Shaping a nanobody against ribulose-phosphate 3-epimerase

The target is ribulose-phosphate 3-epimerase from Candidatus Kaiserbacteria, possibly one domain of it: MRDKTLEIIPTCVPRSAADLAQSAHAISSFSSSIHIDIVDGIFAPSYTWPYTKNGVFEDFDLSSVSGLSAEIHLMVEEPREIGLQFARAGASRILGHVEAFDSENDAHSALYAWRRSDVREVGLGILMGTPLEVLEHHMLIVDVVHVMTIASIGKQGIPYDKNAPARVAEFHRHHPEVMISVDGGVSASNIEELARAGASRFCVGSAIVKAADPAKEYARLKTLAQKAIE

The starting binder is a nanobody of 121 residues: QVQLQESGGGLVQAGGSLRLSCAASGRGIIVLLMGWYRQAPGKERELVATISNSGVANYADSVRGRFTIARDNAKNTVYLQMNSLNPEDTAVYYCNAEIIGGGNWRLRDYWGQGTQVTVSS

Co-folded model of the target and the binder:
């Protein structure tokens, strides 16, 4: 069985290289890791750095986050190739969405290509409504399953889904050895329930970034999750 | 072939009610998020309401408390009950659905053709 360590991962939705650098600087004062959302404007309706418009991917580097363990969350139509570019740039973890592949074979090919590029971990994201059985064929390859806890990505105002803990518990029951990461509306109001359900990684954006004291909120969230499983 | 079929629009007096519906059809589809957007003349399309396949609803502030979104997963159909309508609700209302097909788990957005709602003062 894989040893599962509880982890809070602050998130960044970078609008530019400067925005990424500013976020990384702030996050580095209280966290050793960063979760970077990469959106191409096609898989989801908005785009992030290093895209400059829908589908237009630009050259980049990760020098501004070199002091952090970078987890890349790919919400893009070409996850294999984009993931390889982030792997070559020094990313620690690559997560692609199962809904971004045309077939099981394409997803397997991407996961293996990323792993061969010396990243520490590879994983698959899954949306709240996507049937969990789509993941079964990848369980021998993935290090982590990244469960979105909102019903849609990139759309404005989509709240945390109250059925997310039940979904996490369902997956955890069938695959107790697999690391479960959760992302989307995670905050003090739901993190304990998600931890009890079997999640051990918590990607937290606005609840940390917009807090009066982000470092204090980071620590509080970690305490709440740890206490829930004790 | 995925299709979204909207119905229920029309002309109504201020203070009145309308119920919109939208059915998604297609072989082997799984319908995730469904919702309604609207576009008034000269304005950008804006969110009205969404509902997840687990039943979690979300509303724009301008309609909260007046509009109710619901869905019937067996029929892949979403409904928008619009109460206490005012002239500012006049717009073309568009159904939106996020759908994946059987055997190919790739997600796609689909849009209806739109249905006109006109609220007279």
């Amino acid at each position: 069985m894989r040893d599962k360590t509880l982890e809070i991962i602050p998130t960044c939705v970078p609008r530019s290289a400067a925005d990424l650098a500013q976020s990384a600087h702030a996050i580095s004062s209280f966290s050793s890791s960063i979760h970077i959302d990469i959106v191409d404007g096609i898989f989801a309706p908005s785009y992030t750095w290093p895209y400059t418009k829908n589908g237009v991917f630009e050259d980049f580097d990760l020098s501004s986050v070199s002091g952090l363990s970078a987890e890349i969350h790919l919400m893009v139509e070409e996850p294999r190739e984009i993931g390889l570019q982030f792997a070559r740039a020094g990313a620690s973890r690559i997560l692609g969405h199962v809904e971004a592949f045309d077939s099981e074979n394409d997803a397997h090919s991407a996961l293996y290509a990323w792993r061969r590029s010396d990243v520490r971990e590879v994983g698959l994201g899954i949306l709240m409504g996507t049937p969990l059985e789509v993941l079964e064929h990848h369980m021998l390859i993935v290090d982590v399953v990244h469960v979105m806890t909102i019903a849609s990505i990139g759309k404005q105002g989509i709240p945390y889904d109250k059925n997310a803990p039940a979904r996490v518990a369902e997956f955890h029951r069938h695959h107790p050895e697999v690391m479960i990461s959760v992302d989307g509306g995670v905050s003090a109001s739901n993190i304990e329930e998600l931890a009890r359900a079997g999640a051990s990684r918590f990607c937290v954006g606005s609840a940390i970034v917009k807090a009066a004291d982000p470092a204090k909120e980071y620590a509080r969230l970690k305490t709440l999750a740890q206490k829930a499983i004790e | 072939q995925v299709q979204l079929q909207e119905s229920g629009g029309g002309l109504v007096q201020a203070g009145g009610s309308l119920r919109l519906s939208c059915a998604a059809s297609g072989r082997g589809i799984i319908v995730l998020l469904m919702g309604w957007y609207r576009q008034a003349p000269g304005k950008e399309r804006e969110l009205v309401a969404t509902i997840s396949n687990s039943g979690v609803a979300n509303y724009a502030d301008s309609v909260r408390g007046r509009f109710t979104i619901a869905r019937d997963n067996a029929k892949n159909t979403v409904y928008l009950q619009m109460n206490s309508l005012n002239p500012e609700d006049t717009a073309v209302y568009y159904c939106n659905a996020e759908i994946i097909g059987g055997g190919n788990w790739r997600l796609r957005d689909y849009w209806g053709q739109g249905t006109q709602v006109t609220v007279s003062s």

The site consists mostly of target loops. It includes an acidic patch at Glu77 and Asp102, a largely nonpolar stretch from Leu127 to Val134, and a run from Ala151 to Asn163 that carries both Lys155 and Asp161. The nanobody meets it with its binding loops, CDR1, CDR2 and CDR3. Residues are numbered sequentially along each chain, rather than by an antibody scheme.

All structures and binding outcomes here are predictions, with no experimental measurements behind them. Each design makes one or more swaps in the running best, which at first is the starting binder.

With L33F, A57S and D109E, is the binder predicted to become less sticky toward the target? No, it comes out stickier, and this design becomes the running best. In CDR1, Leu33 only grazes the target, whereas Phe33 rests against the target's Ala151, Ser152 and Ile158. In CDR2, Ser57 gives up the faint contact Ala57 has with target Pro159. In CDR3, Glu109 keeps the salt bridge Asp109 makes to target Lys155. The ring's fuller packing is a plausible source of the gain, but the swaps arrive together, so none can take the credit.

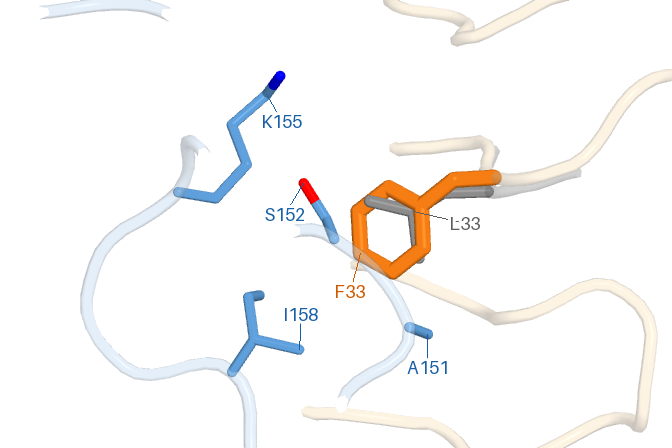
L33F beside target Ala151, Ser152, Lys155 and Ile158, with the old side chain gray, the new one orange and target residues blue. Each close-up shows one of several predicted models, with close polar atoms joined by dashes; the discussion ignores those that don't recur across predictions.

Do I30Y, N96F and R106T compromise predicted binding relative to the running best? Yes, severely, and the swaps are dropped. Beforehand, the binder's Ile30 in CDR1 lies against target Pro131, and Asn96 in CDR3 brushes Lys155. Arg106, also in CDR3, forms salt bridges with the target's Glu77 and Asp102 and hydrogen bonds to the backbone of Ala100. The variant has no reliable bound structure. A short, neutral threonine is unlikely to replace arginine at an acidic patch, though either new aromatic ring could also be responsible.

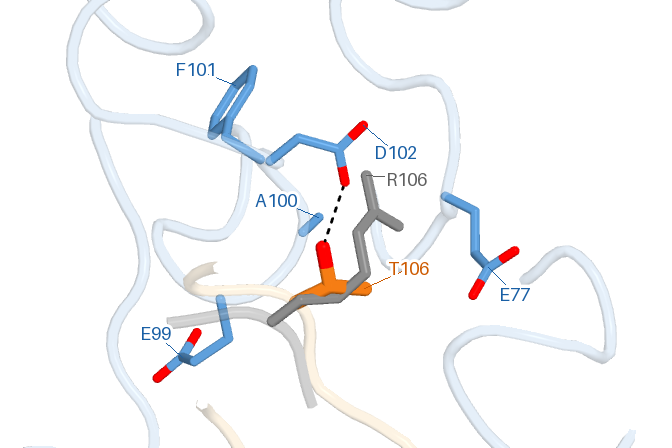
R106T with target Glu77, Glu99, Ala100, Phe101 and Asp102.

Is F33W likely to make the binder stickier? No, it is predicted to be far less sticky, so Phe33 stays. The binder's phenylalanine sits against target Ala151, Ser152 and Ile158, but with tryptophan the binder cannot be placed with confidence. Since this is the only swap, it suggests that the space does not suit the larger, fused ring.

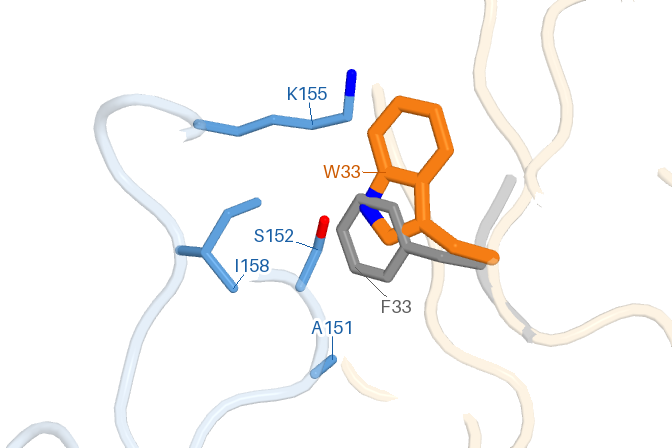
F33W with target Ala151, Ser152, Lys155 and Ile158.

Do F33L, N96S and R108L leave predicted binding better or worse than the running best? Much worse, and none is kept. The swaps remove the binder's ring against target Ala151, Ser152 and Ile158, shorten a side chain near Lys155, and take away the charge with which Arg108 in CDR3 pairs with Glu77. No dependable model of the complex emerges. The starting binder does dock with Leu33, so that reversion alone seems an incomplete explanation, and several losses may be adding up.

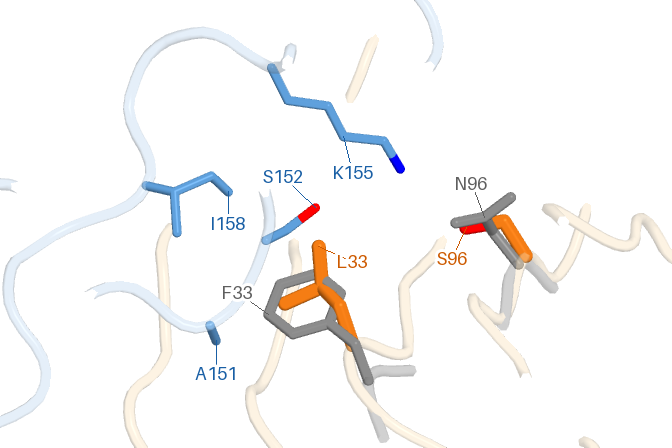
F33L and N96S with target Ala151, Ser152, Lys155 and Ile158.

With G102T, is the binder expected to become less sticky? No, it is expected to be stickier, and Thr102 joins the running best. Neither glycine nor threonine at this CDR3 position makes lasting contact with the target, so contacts do not explain the gain. Threonine permits fewer backbone shapes than glycine and might steady the loop, but that is conjecture.

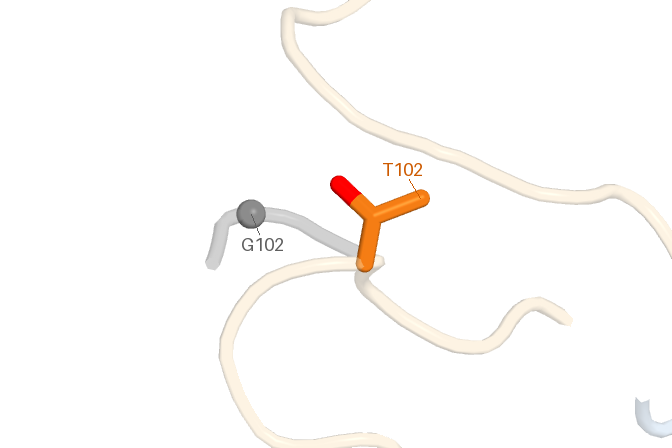
G102T, with the old binder laid onto the new pose and no target residue near enough to draw.

Does S54T compromise predicted binding? No, it roughly matches the running best, which keeps Ser54. This CDR2 serine hydrogen bonds to the target's Asp161 and Asn163. Threonine preserves those bonds and also leans on Asn163. The shared hydroxyl appears to do the useful work, while the extra methyl group fits without clear benefit.

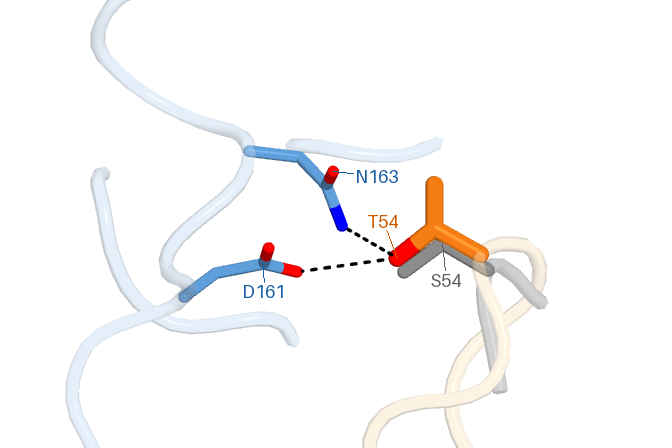
S54T with target Asp161 and Asn163.

Is N58S likely to make the binder stickier? No, predicted binding is about unchanged, and Asn58 stays. In CDR2, both asparagine and serine hydrogen bond to the backbone of target Gly157 and lie against Pro159. Either small polar side chain seems able to serve this exposed piece of backbone.

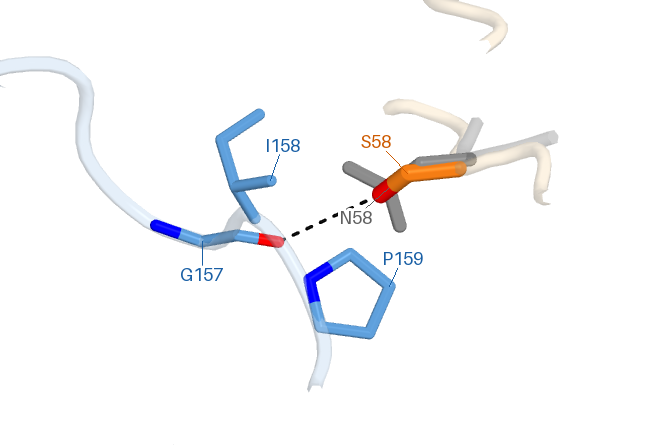
N58S with target Gly157, Ile158 and Pro159.

Do S54R, N104W and R108H leave the modelled binding better or worse? Worse, so the running best stands. The binder's Arg54 touches target Asn163 but loses serine's hydrogen bonds to it and to Asp161, and brings a positive charge close to the target's Arg167. In CDR3, Trp104 lies against target Asp102, which Asn104 only skims, while His108 loses the salt bridge to Glu77. The binder's Leu32 also slips off target Leu127. Lost polar partners and charge repulsion probably outweigh the new packing, though the share of each swap is unknown.

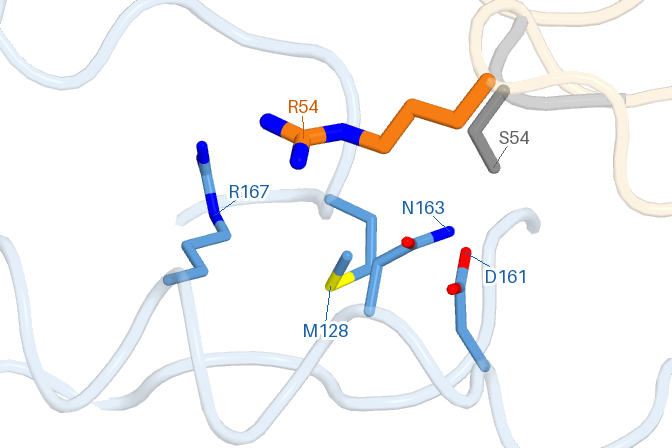
S54R with target Met128, Asp161, Asn163 and Arg167.

With L32I, F33A and W105S, does the binder become less sticky in the prediction? Yes, far less, and the design is set aside. In the running best, CDR1's Leu32 covers target Leu127 and Gly129, Phe33 covers Ala151, Ser152 and Ile158, and CDR3's Trp105 covers Pro131 and Val134. The variant finds no convincing position on the target. Stripping out the aromatic rings while reshaping the leucine likely leaves too little nonpolar surface to bury, but no single swap can be blamed.

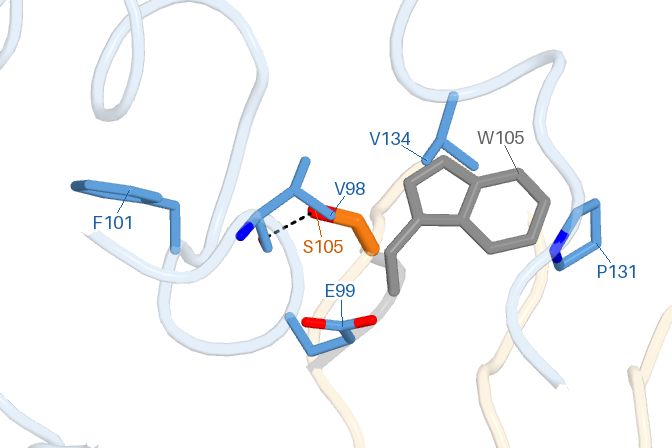
W105S with target Val98, Glu99, Phe101, Pro131 and Val134.

Does F33Y compromise predicted binding relative to the running best? Yes, greatly, and Phe33 is retained. The binder's tyrosine lies against the same target residues as phenylalanine, Ala151, Ser152 and Ile158, so the contacts do not account for the drop. The added hydroxyl may be crowded, or buried without a partner. Together with the tryptophan result, this suggests a space that accepts a phenyl ring and little more.

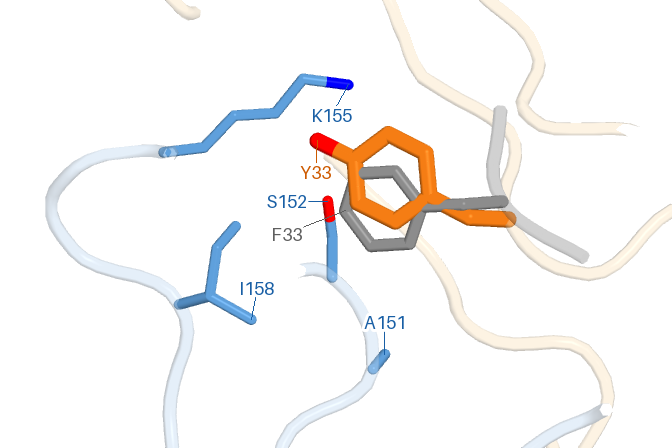
F33Y with target Ala151, Ser152, Lys155 and Ile158.

Is S52G likely to make the binder stickier? Yes, it is predicted to be stickier, and Gly52 is carried into the running best. In CDR2, Ser52 makes only glancing contact with target Ala151 and Asp161, and glycine keeps just the touch on Ala151. The neighbouring binder residue, Asn53, now settles against target Gly129. Removing the side chain may give the loop the room or flexibility to fit more closely.

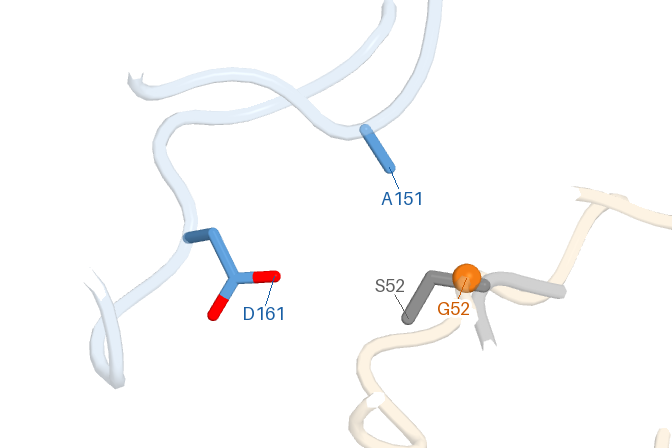
S52G with target Ala151 and Asp161.

Does L32F leave the binder better or worse at binding, as computed? Far worse, so Leu32 remains. The binder's leucine nestles against target Leu127 and Gly129, whereas the phenylalanine variant yields no trustworthy complex. Packing on a glycine means lying close to the target's backbone, which may leave no room for a rigid ring. A swap that suits one position need not suit its neighbour.

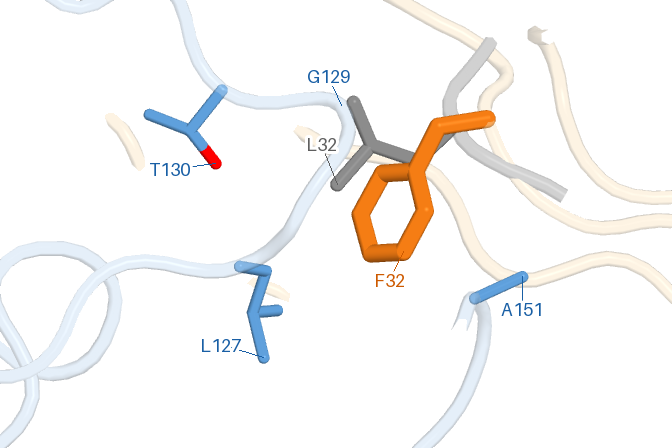
L32F with target Leu127, Gly129, Thr130 and Ala151.

With E109T, is the binder predicted to become less sticky? No, it is about equally sticky, and the running best keeps Glu109. Threonine loses the salt bridge to target Lys155, and the binder's Asn96 loses a hydrogen bond to the same lysine, while Arg106 gains packing against target Ala100. The bridge from position 109 thus seems dispensable, perhaps because the binder's Glu98 also pairs with Lys155, or because the new packing compensates.

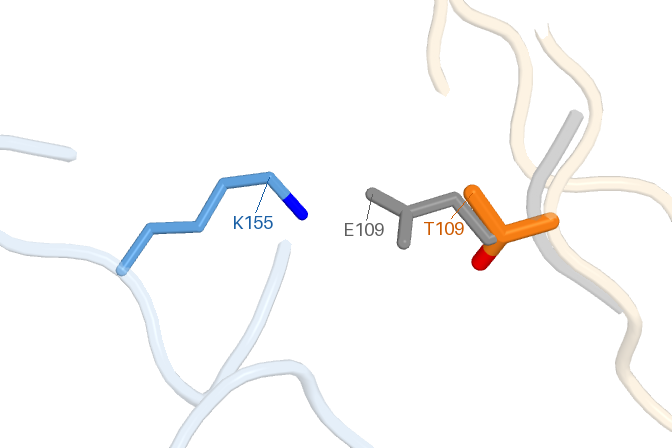
E109T with target Lys155.

Does N53G compromise the expected binding? Yes, it does, and Asn53 stays. Glycine gives up this CDR2 residue's contact with target Gly129, and a new backbone hydrogen bond from the binder's Ser54 to target Asn163 apparently does not make up for it. The result fits the idea that Asn53's packing contributes to the earlier gain from S52G, although adjacent glycines might also leave the loop too floppy.

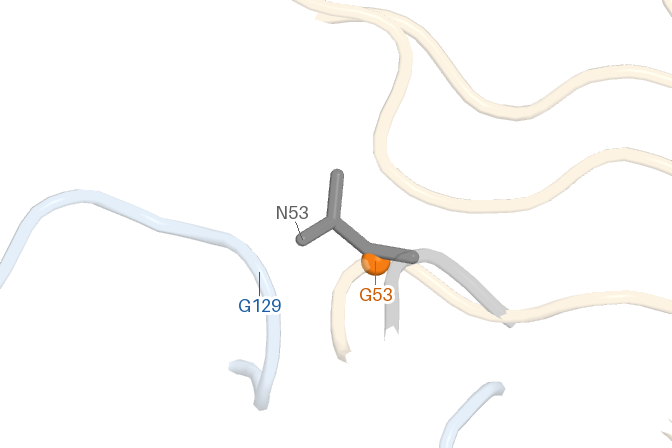
N53G with target Gly129.

Are N58L, W105H and R106H likely to make the binder stickier? No, they are predicted to make it less sticky, and they are not carried forward. The binder's Leu58 rests on target Gly157 and Ile158 but cannot offer asparagine's side-chain hydrogen bond. His105 touches target Val134 but no longer Pro131. His106 makes hydrogen bonds to Glu77 and Asp102 in place of salt bridges, and loses the bond to Ala100. Elsewhere, the binder's Val56 gains contact with target Pro159, while Asn53 leaves Gly129 and Arg108 parts from Glu77. Histidine is smaller than tryptophan and, unlike arginine, mostly uncharged, so it may be a weak substitute for both, though the swaps cannot be judged separately.

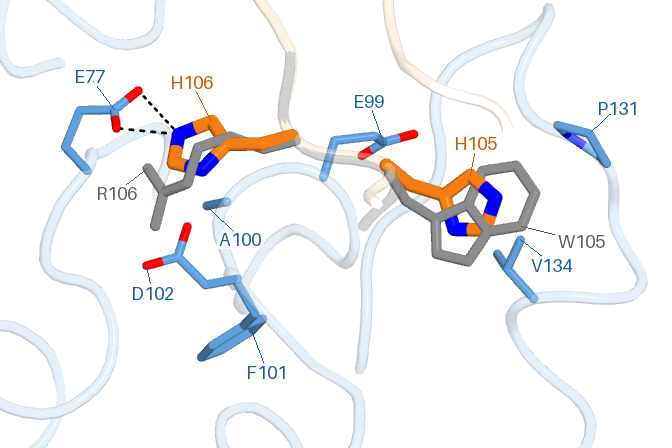
R106H and W105H with target Glu77, Glu99, Ala100, Phe101, Asp102, Pro131 and Val134.

Does V56T leave predicted binding better or worse than the running best? Neither, as binding looks about equal, and Val56 is kept. This CDR2 valine lies against target Asp161. Threonine has a similar shape, holds that contact and adds a hydrogen bond to the aspartate. The new bond may only repay the cost of pulling the polar groups away from water.

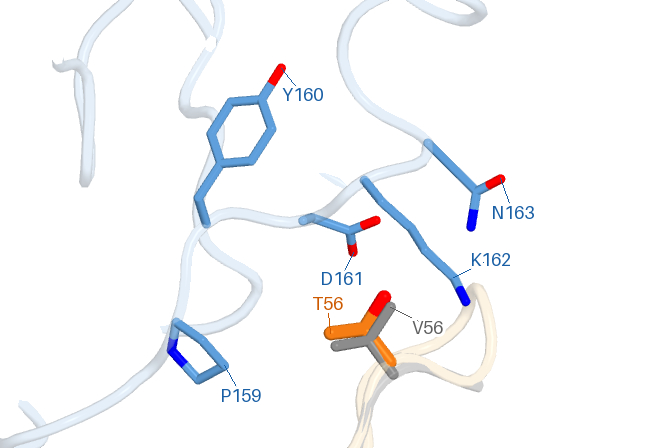
V56T with target Pro159, Tyr160, Asp161, Lys162 and Asn163.

The best design overall carries L33F, S52G, A57S, G102T and D109E. It has a confidently modelled interface and is predicted to bind far better than the starting binder.

Its sequence is: QVQLQESGGGLVQAGGSLRLSCAASGRGIIVLFMGWYRQAPGKERELVATIGNSGVSNYADSVRGRFTIARDNAKNTVYLQMNSLNPEDTAVYYCNAEIIGTGNWRLREYWGQGTQVTVSS

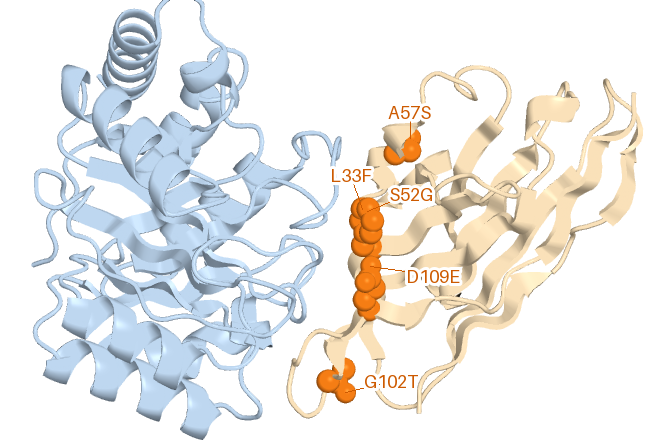
The whole final complex, with the target pale blue, the binder pale orange and the side chains that differ from the start as orange spheres.

Against this target, the predictions favor closely fitted nonpolar side chains in CDR1: leucine at binder position 32 against target Leu127 and Gly129, and phenylalanine at 33 against Ala151, Ser152 and Ile158. Avoid phenylalanine at 32 and tyrosine or tryptophan at 33, each of which brings a large predicted loss on its own.

In CDR2, they favor glycine at 52 beside an asparagine at 53 that reaches target Gly129. A small hydroxyl side chain at 54 suits the target's Asp161 and Asn163, whereas arginine there approaches the like charge of Arg167. Binder position 56 takes valine or threonine, and 58 takes asparagine or serine to bond with the target's Gly157 backbone.

In CDR3, they favor threonine over glycine at 102, away from the target. They also support keeping Trp105 over target Pro131 and Val134, and Arg106 and Arg108 at the acidic patch, although these are only ever changed alongside other residues. The binder's Glu98, never varied, pairs with target Lys155, while a charge at 109 appears optional. Overall, the predictions favor matching the size and charge of each side chain to its patch, since extra bulk or an added hydrogen bond does not reliably help.